# Nanobody mutations against an archaeal HTH domain-containing protein

The target was an HTH domain-containing protein from a Candidatus Bathyarchaeota archaeon, possibly just one domain of it.

Target sequence: MYILRLSDLEKYILRTLSSSDKPLTCIEIARKLGIDGRKIAGKLRALKRLNYVIESDKKYSITHRGRDALLDL

Starting nanobody, numbered sequentially: QVQLVESGGGLVQAGGSLRLSCAASGSSIILLAGGWYRQAPGKQRELVATINVLGSAKYADSVKGRFTISRDNAKNTVYLQMNSLKPEDTAVYYCRHNIIYGGSFGPYWGQGTQVTVSS

Every structure and every effect on binding here was computed, not measured.

## Trial 1: L32Y

In the starting design, our first incumbent, CDR1 residue L32 lay against target Y12, K32 and L33. L32Y appeared to compromise predicted binding severely. No reliable pose emerged, perhaps because a rigid aromatic ring was too bulky for that space.

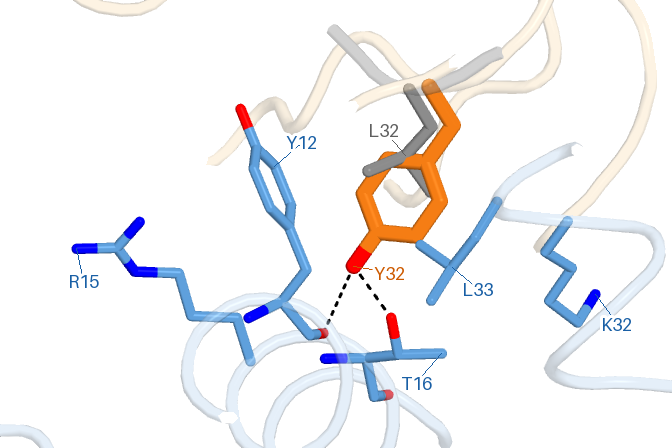
L32Y near target Y12, K32 and L33, with the old side chain gray, the new one orange and target residues blue. These views use one predicted model apiece and draw its polar contacts as dashes; some don't hold up in repeat predictions, and the text doesn't count them.

## Trial 2: I30V+L54R+F105L

I30 in CDR1 rested on target Y12 and R15, L54 in CDR2 on target I35, and F105 in CDR3 on target T16, S19, S20 and K32. With these mutations, the modelled binder held the target far less firmly. Its placement became uncertain. Hydrophobic contacts had been altered in every loop, so no single mutation could be blamed.

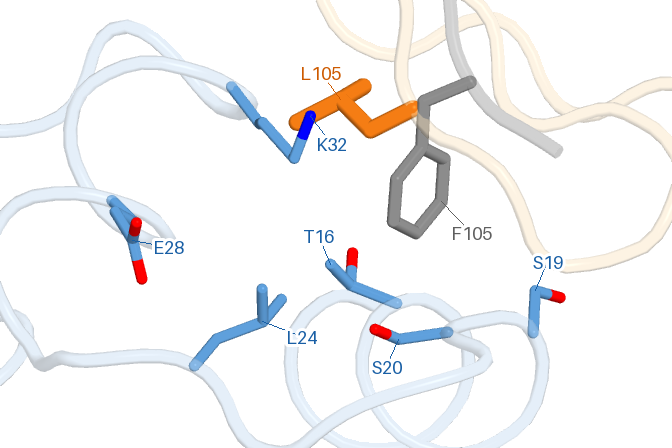
F105L, overlaid on the earlier pose, near target T16, S19, S20 and K32.

## Trial 3: L32N

Asparagine replaced the leucine that met target Y12, K32 and L33. Predicted affinity was much lower than the incumbent's, with no dependable pose. An amide probably made a poor neighbor for that largely nonpolar patch.

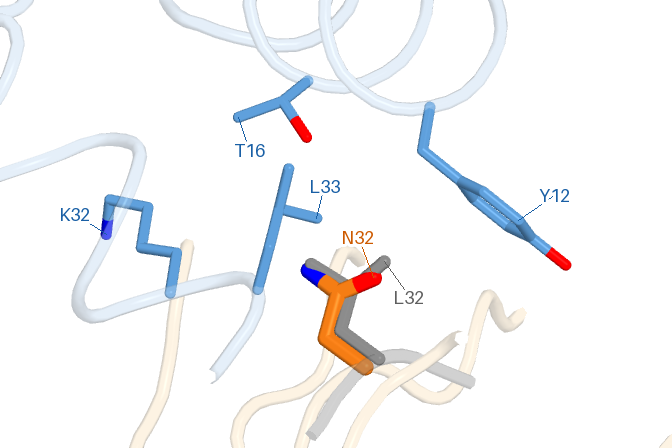
L32N near target Y12, T16, K32 and L33.

## Trial 4: G106R

G106 in CDR3 only grazed target K32. The computed effect of G106R on binding was detrimental. The arginine found no lasting partner; losing glycine's flexibility or adding positive charge near a lysine may have been the cost.

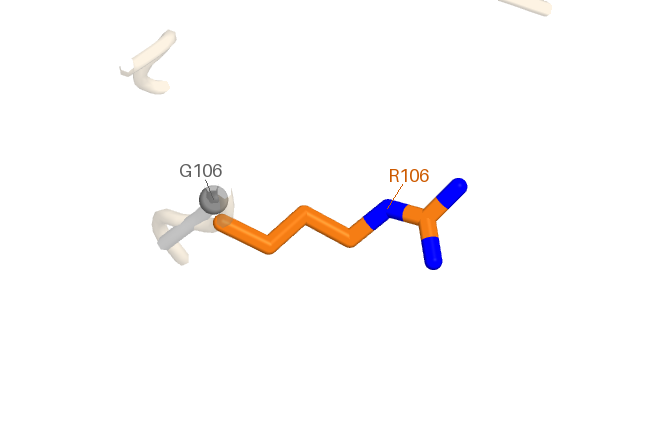
G106R, with no target residue close enough to draw.

## Trial 5: S104I

S104 in CDR3 just brushed target S19. The S104I variant probably bound worse, according to the prediction. Isoleucine made the same marginal contact, and binder N98 gained a hydrogen bond to the backbone of target K32, so the contacts did not explain the decline.

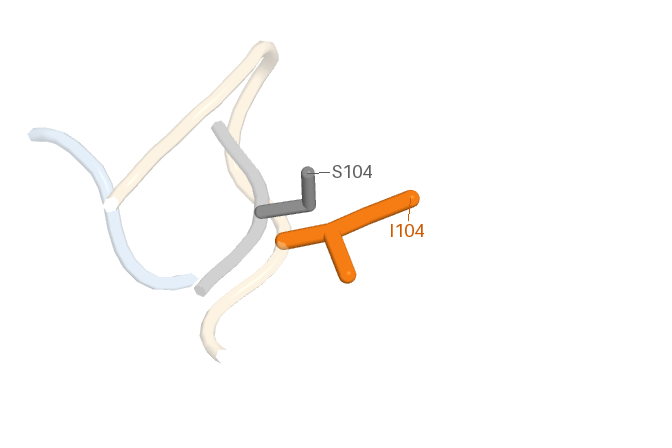
S104I, with no target residue close enough to draw.

## Trial 6: I30E+L31Y+G103R

I30 leaned on target Y12 and R15, its CDR1 neighbor L31 had no consistent contact, and G103 in CDR3 skimmed target S19 and D21. Together the mutations appeared to damage predicted binding badly. The complex could not be placed with confidence. Glutamate and arginine might have complemented target R15 and D21, but any such benefit did not rescue the combination.

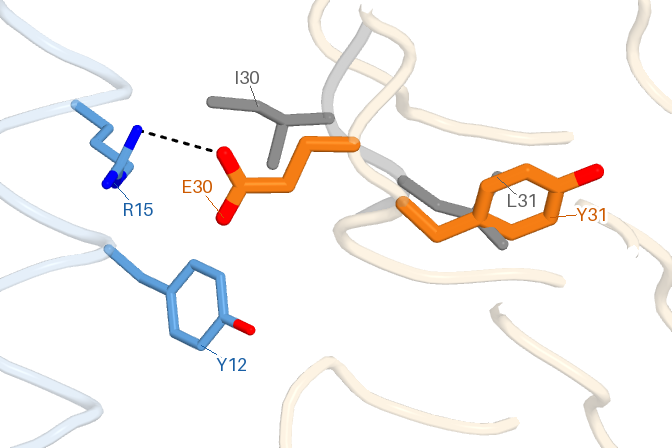
I30E and L31Y near target Y12 and R15.

## Trial 7: L31I+V53M+S104T

L31 and S104 contributed little direct contact. V53 in CDR2, however, nestled against target Y12, L33 and I35 and formed a main-chain hydrogen bond with target L33. With these mutations, the binder was predicted to hold on much less firmly. No convincing pose remained. Methionine may have been too long for valine's niche, though it was not tested alone.

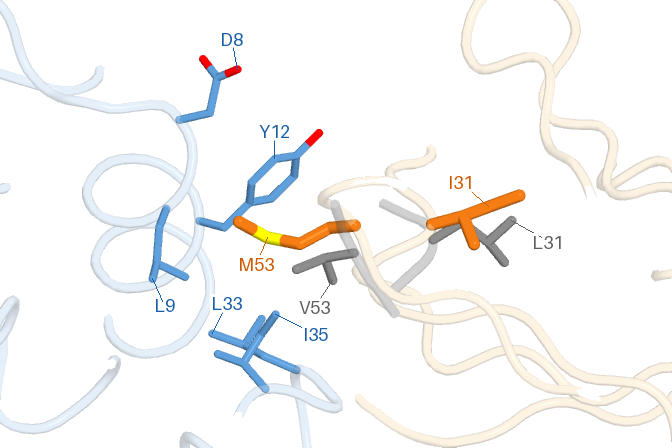
V53M and L31I, with target residues including Y12, L33 and I35.

## Trial 8: N52V

N52 in CDR2 hydrogen-bonded to the backbone of target G34 and lay against target G34 and I35. The N52V variant's predicted affinity was far lower, and its pose was unreliable. A branched, nonpolar side chain probably sat badly against the exposed backbone of this target loop.

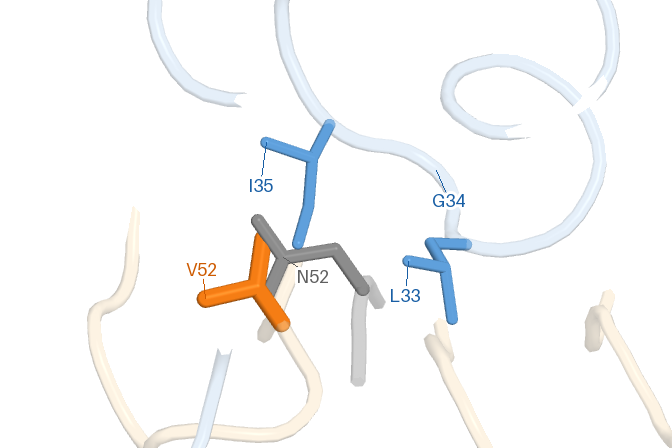
N52V near target L33, G34 and I35.

## Trial 9: I100V

I100 in CDR3 lay along the target helix at R15, T16 and S19. The modelled effect of I100V was detrimental. Valine kept only a glancing contact with target S19, suggesting that isoleucine's extra carbon helped it reach the helix.

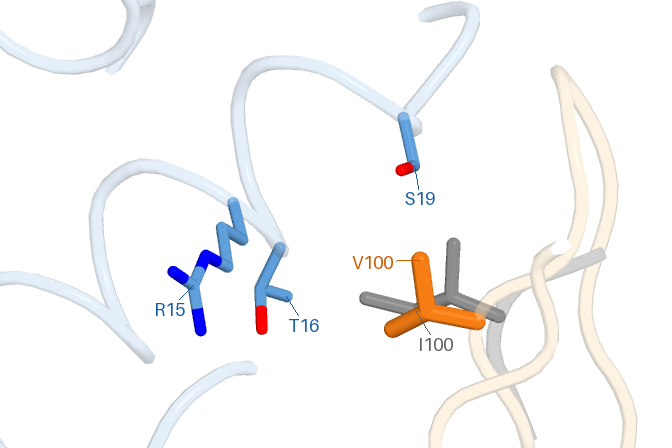
I100V near target R15, T16 and S19.

## Trial 10: L32Q

Glutamine took the place of leucine against target Y12, K32 and L33. The L32Q variant was expected to bind far worse. Q32 merely brushed those residues and target T16, while binder I30 lost target Y12 and R15, and binder F105 lost target S19. A polar side chain here seemed to loosen the surrounding interface too.

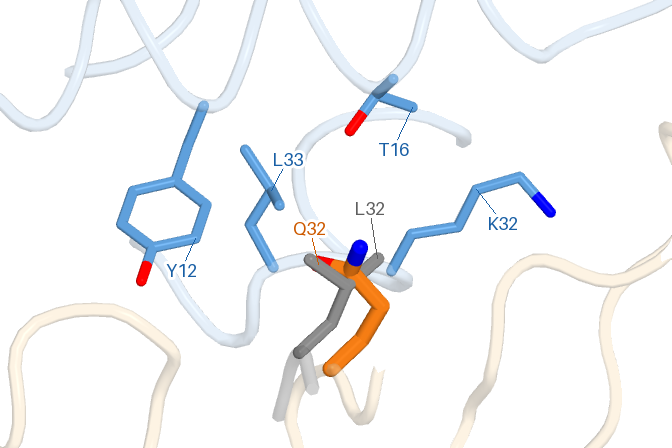
L32Q near target Y12, T16, K32 and L33.

## Trial 11: Y101S

Y101 in CDR3 had no persistent contact with the target. Y101S appeared to boost predicted binding and became the incumbent. Serine made no regular contact either, and binder I30 lost its packing on target Y12. The contacts offered no explanation, although shedding an unused ring might have helped the loop settle.

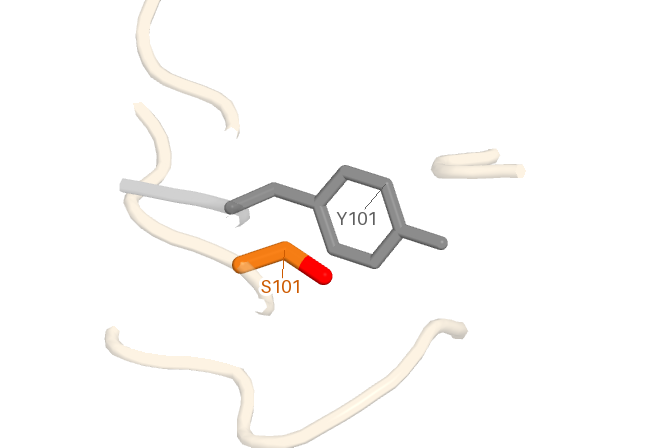
Y101S, with no target residue close enough to draw.

## Trial 12: N98E

N98 in CDR3 rested against target K32. With N98E, the modelled binder held the target more firmly, and the mutation joined Y101S in the incumbent. Glutamate kept the packing and added a salt bridge to that lysine. Pairing a charge already at the interface was the likely source of the gain.

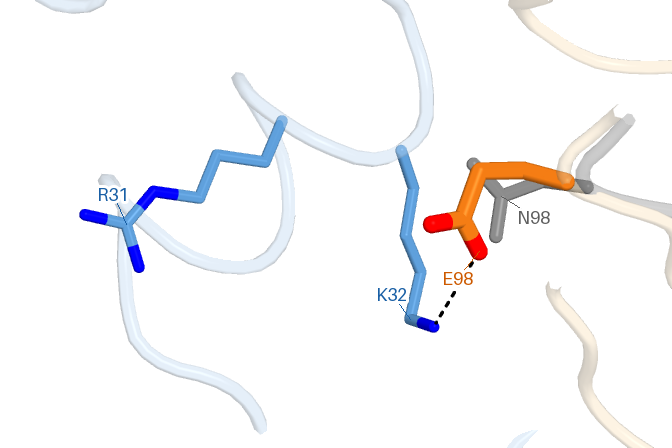
N98E near target R31 and K32.

## Trial 13: L31I

L31 still had no stable partner on the target. Predicted affinity with L31I was similar to the incumbent's, so the mutation was not kept. Isoleucine was equally unengaged; binder I100 picked up target R15 while binder L32 lost target Y12. This tolerance suggested that trial 7's loss owed more to its other mutations.

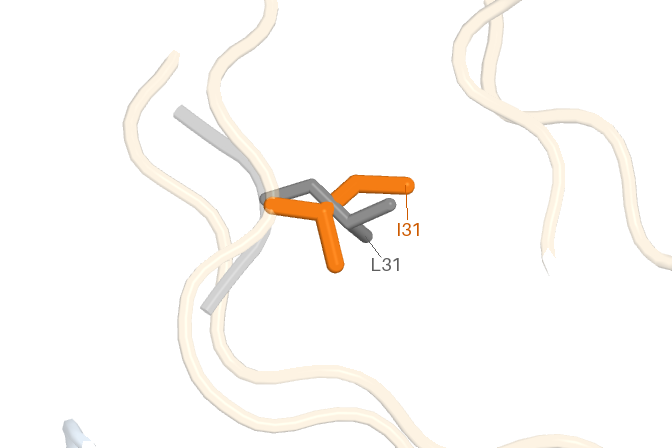
L31I, with no target residue close enough to draw.

## Trial 14: L32G+G102K+P107S

L32 contacted target Y12, K32 and L33, whereas G102 and P107 in CDR3 had no steady partners. The combined effect on computed binding was favorable, and all three mutations entered the incumbent.

Binder K102 now lay against target S19, a contact that binder I100 gave up, and binder G32 and S107 each grazed target K32. Leucine was therefore dispensable in this setting: having no side chain may have been easier to accommodate than a bulky or polar one. The credit could not be divided among the mutations.

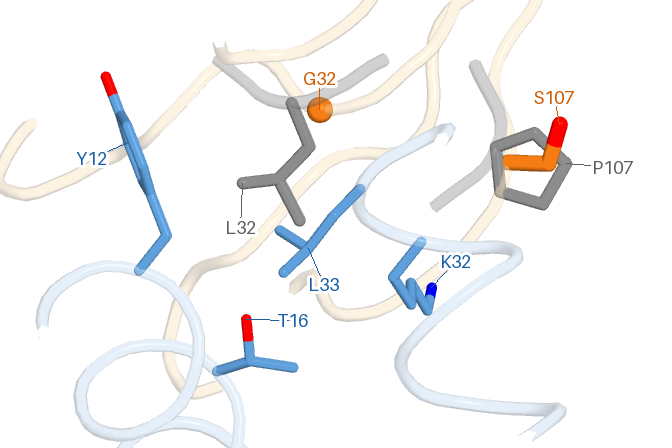
L32G and P107S, with target Y12, T16, K32 and L33.

## Trial 15: A33P

A33 in CDR1 made a main-chain hydrogen bond with target K32 and touched target L33. The A33P variant was predicted to bind far worse. Proline packed against target K32, L33 and G34 but, lacking an amide hydrogen, could not act as a backbone donor, and the bond disappeared.

Binder V53 also lost its main-chain bond, and binder E98 its packing and salt bridge. A new bond from the backbone of binder I29 to target R15 did not compensate. Disrupted backbone pairing was the likely cause.

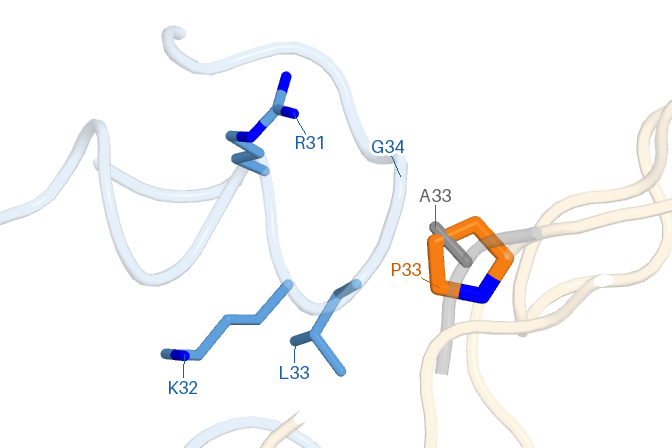
A33P near target R31, K32, L33 and G34.

## Trial 16: V53A

V53 sat among target Y12, L33 and I35, its backbone bonded to that of target L33. V53A appeared to weaken predicted binding sharply. Alanine kept the bond and the contacts with target Y12 and L33, but no longer reached target I35.

Binder L31 gained target Y12 and R15, while binder I30 lost target R15, binder A33 lost target L33, and framework N73 lost a hydrogen bond to target Y12. Underfilling the niche probably let the neighboring loops shift.

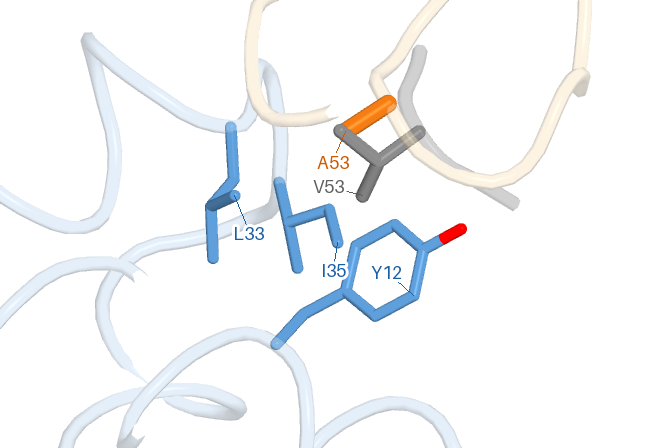
V53A near target Y12, L33 and I35.

## Trial 17: N52D

N52 lay against target G34 and I35, hydrogen-bonded to the glycine's backbone. With N52D, the modelled binder held on about as firmly, and the incumbent stayed. Aspartate kept the packing without the bond. Set beside N52V, this suggested that shape and polarity mattered more than the bond itself.

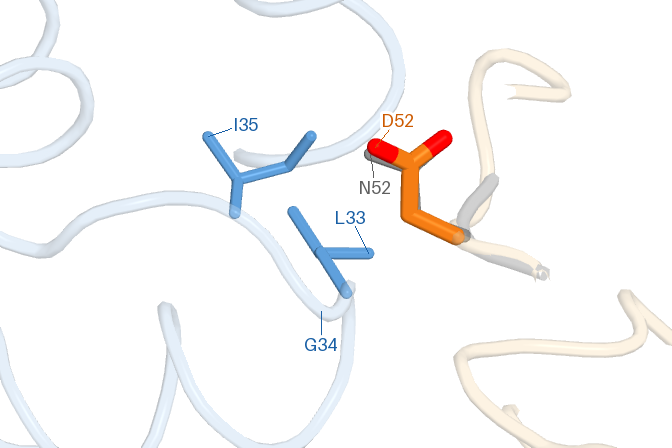
N52D near target L33, G34 and I35.

## Trial 18: G32D+A33G+F105L

G32 grazed target K32, A33 paired with that residue's backbone and touched target L33, and F105 covered target T16, S19, S20, L24 and K32. The variant's predicted affinity was much lower, with no trustworthy pose. A charge at binder position 32, a floppier CDR1 and the missing ring could each have contributed. F105L had also featured in trial 2, but never alone.

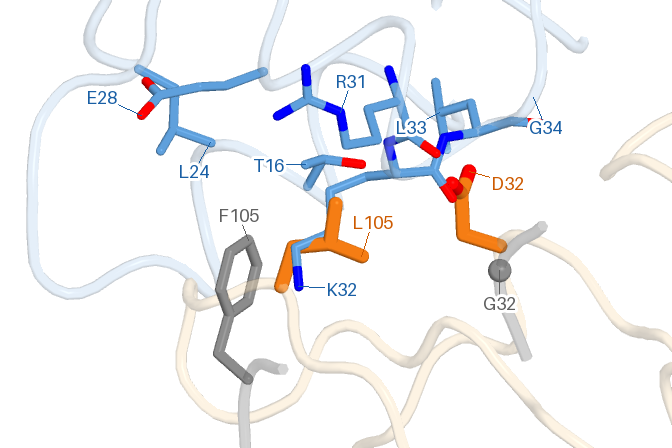
F105L and G32D, overlaid on the earlier pose, near target T16, L24, K32 and L33.

## Trial 19: I100H

I100 by now only skimmed target R15, T16, S19, K32 and L33. The computed effect of I100H was strongly detrimental. Histidine packed on target S19 and hydrogen-bonded to its backbone, but binder F105 lost target S19 and S20. The new ring may have displaced more useful packing than it supplied.

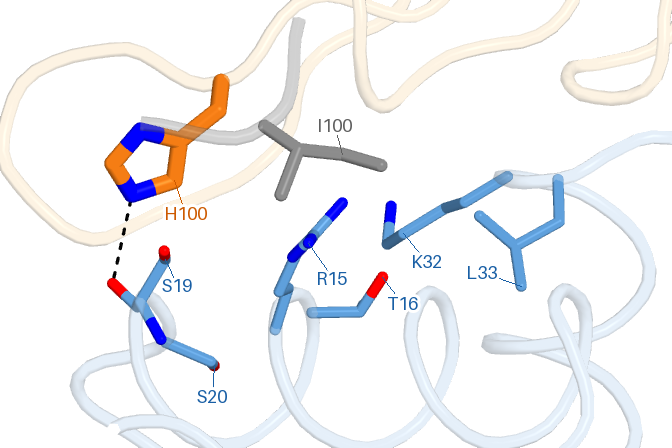
I100H near target R15, T16, S19 and S20.

## What this target wants from a binder

The best design came from trial 14 and carried L32G+N98E+Y101S+G102K+P107S. It was predicted to bind far better than the starting nanobody, with a confidently modelled interface.

Final sequence: QVQLVESGGGLVQAGGSLRLSCAASGSSIILGAGGWYRQAPGKQRELVATINVLGSAKYADSVKGRFTISRDNAKNTVYLQMNSLKPEDTAVYYCRHEIISKGSFGSYWGQGTQVTVSS

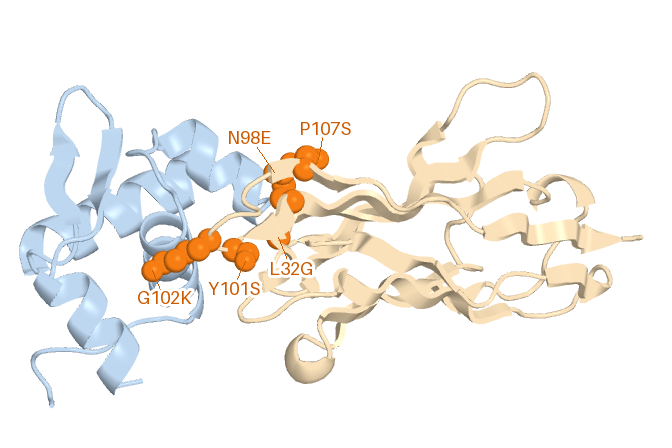
The final complex, with the target pale blue, the binder pale orange and side chains that differ from the start as orange spheres.

The predictions favored main-chain pairing of binder A33 and V53 with target K32 and L33, surrounded by closely fitted hydrophobic side chains. Valine suited binder position 53, against target Y12, L33 and I35, with binder I30 and L54 extending the packing and framework N73 hydrogen-bonding to target Y12. Along the target's R15 to S19 stretch, isoleucine was preferred at binder position 100. Binder F105 spread broadly nearby, and binder K102 met target S19, though neither contribution was isolated.

Among polar residues, the predictions favored glutamate at binder position 98 to pair with target K32, asparagine or aspartate at 52 beside target G34, and serine over tyrosine at 101.

They disfavored proline at binder position 33, alanine at 53, valine at 52, valine or histidine at 100, isoleucine at 104 and arginine at 106. At binder position 32, they argued against tyrosine and the amides, while accommodating leucine or, with its accompanying mutations, glycine.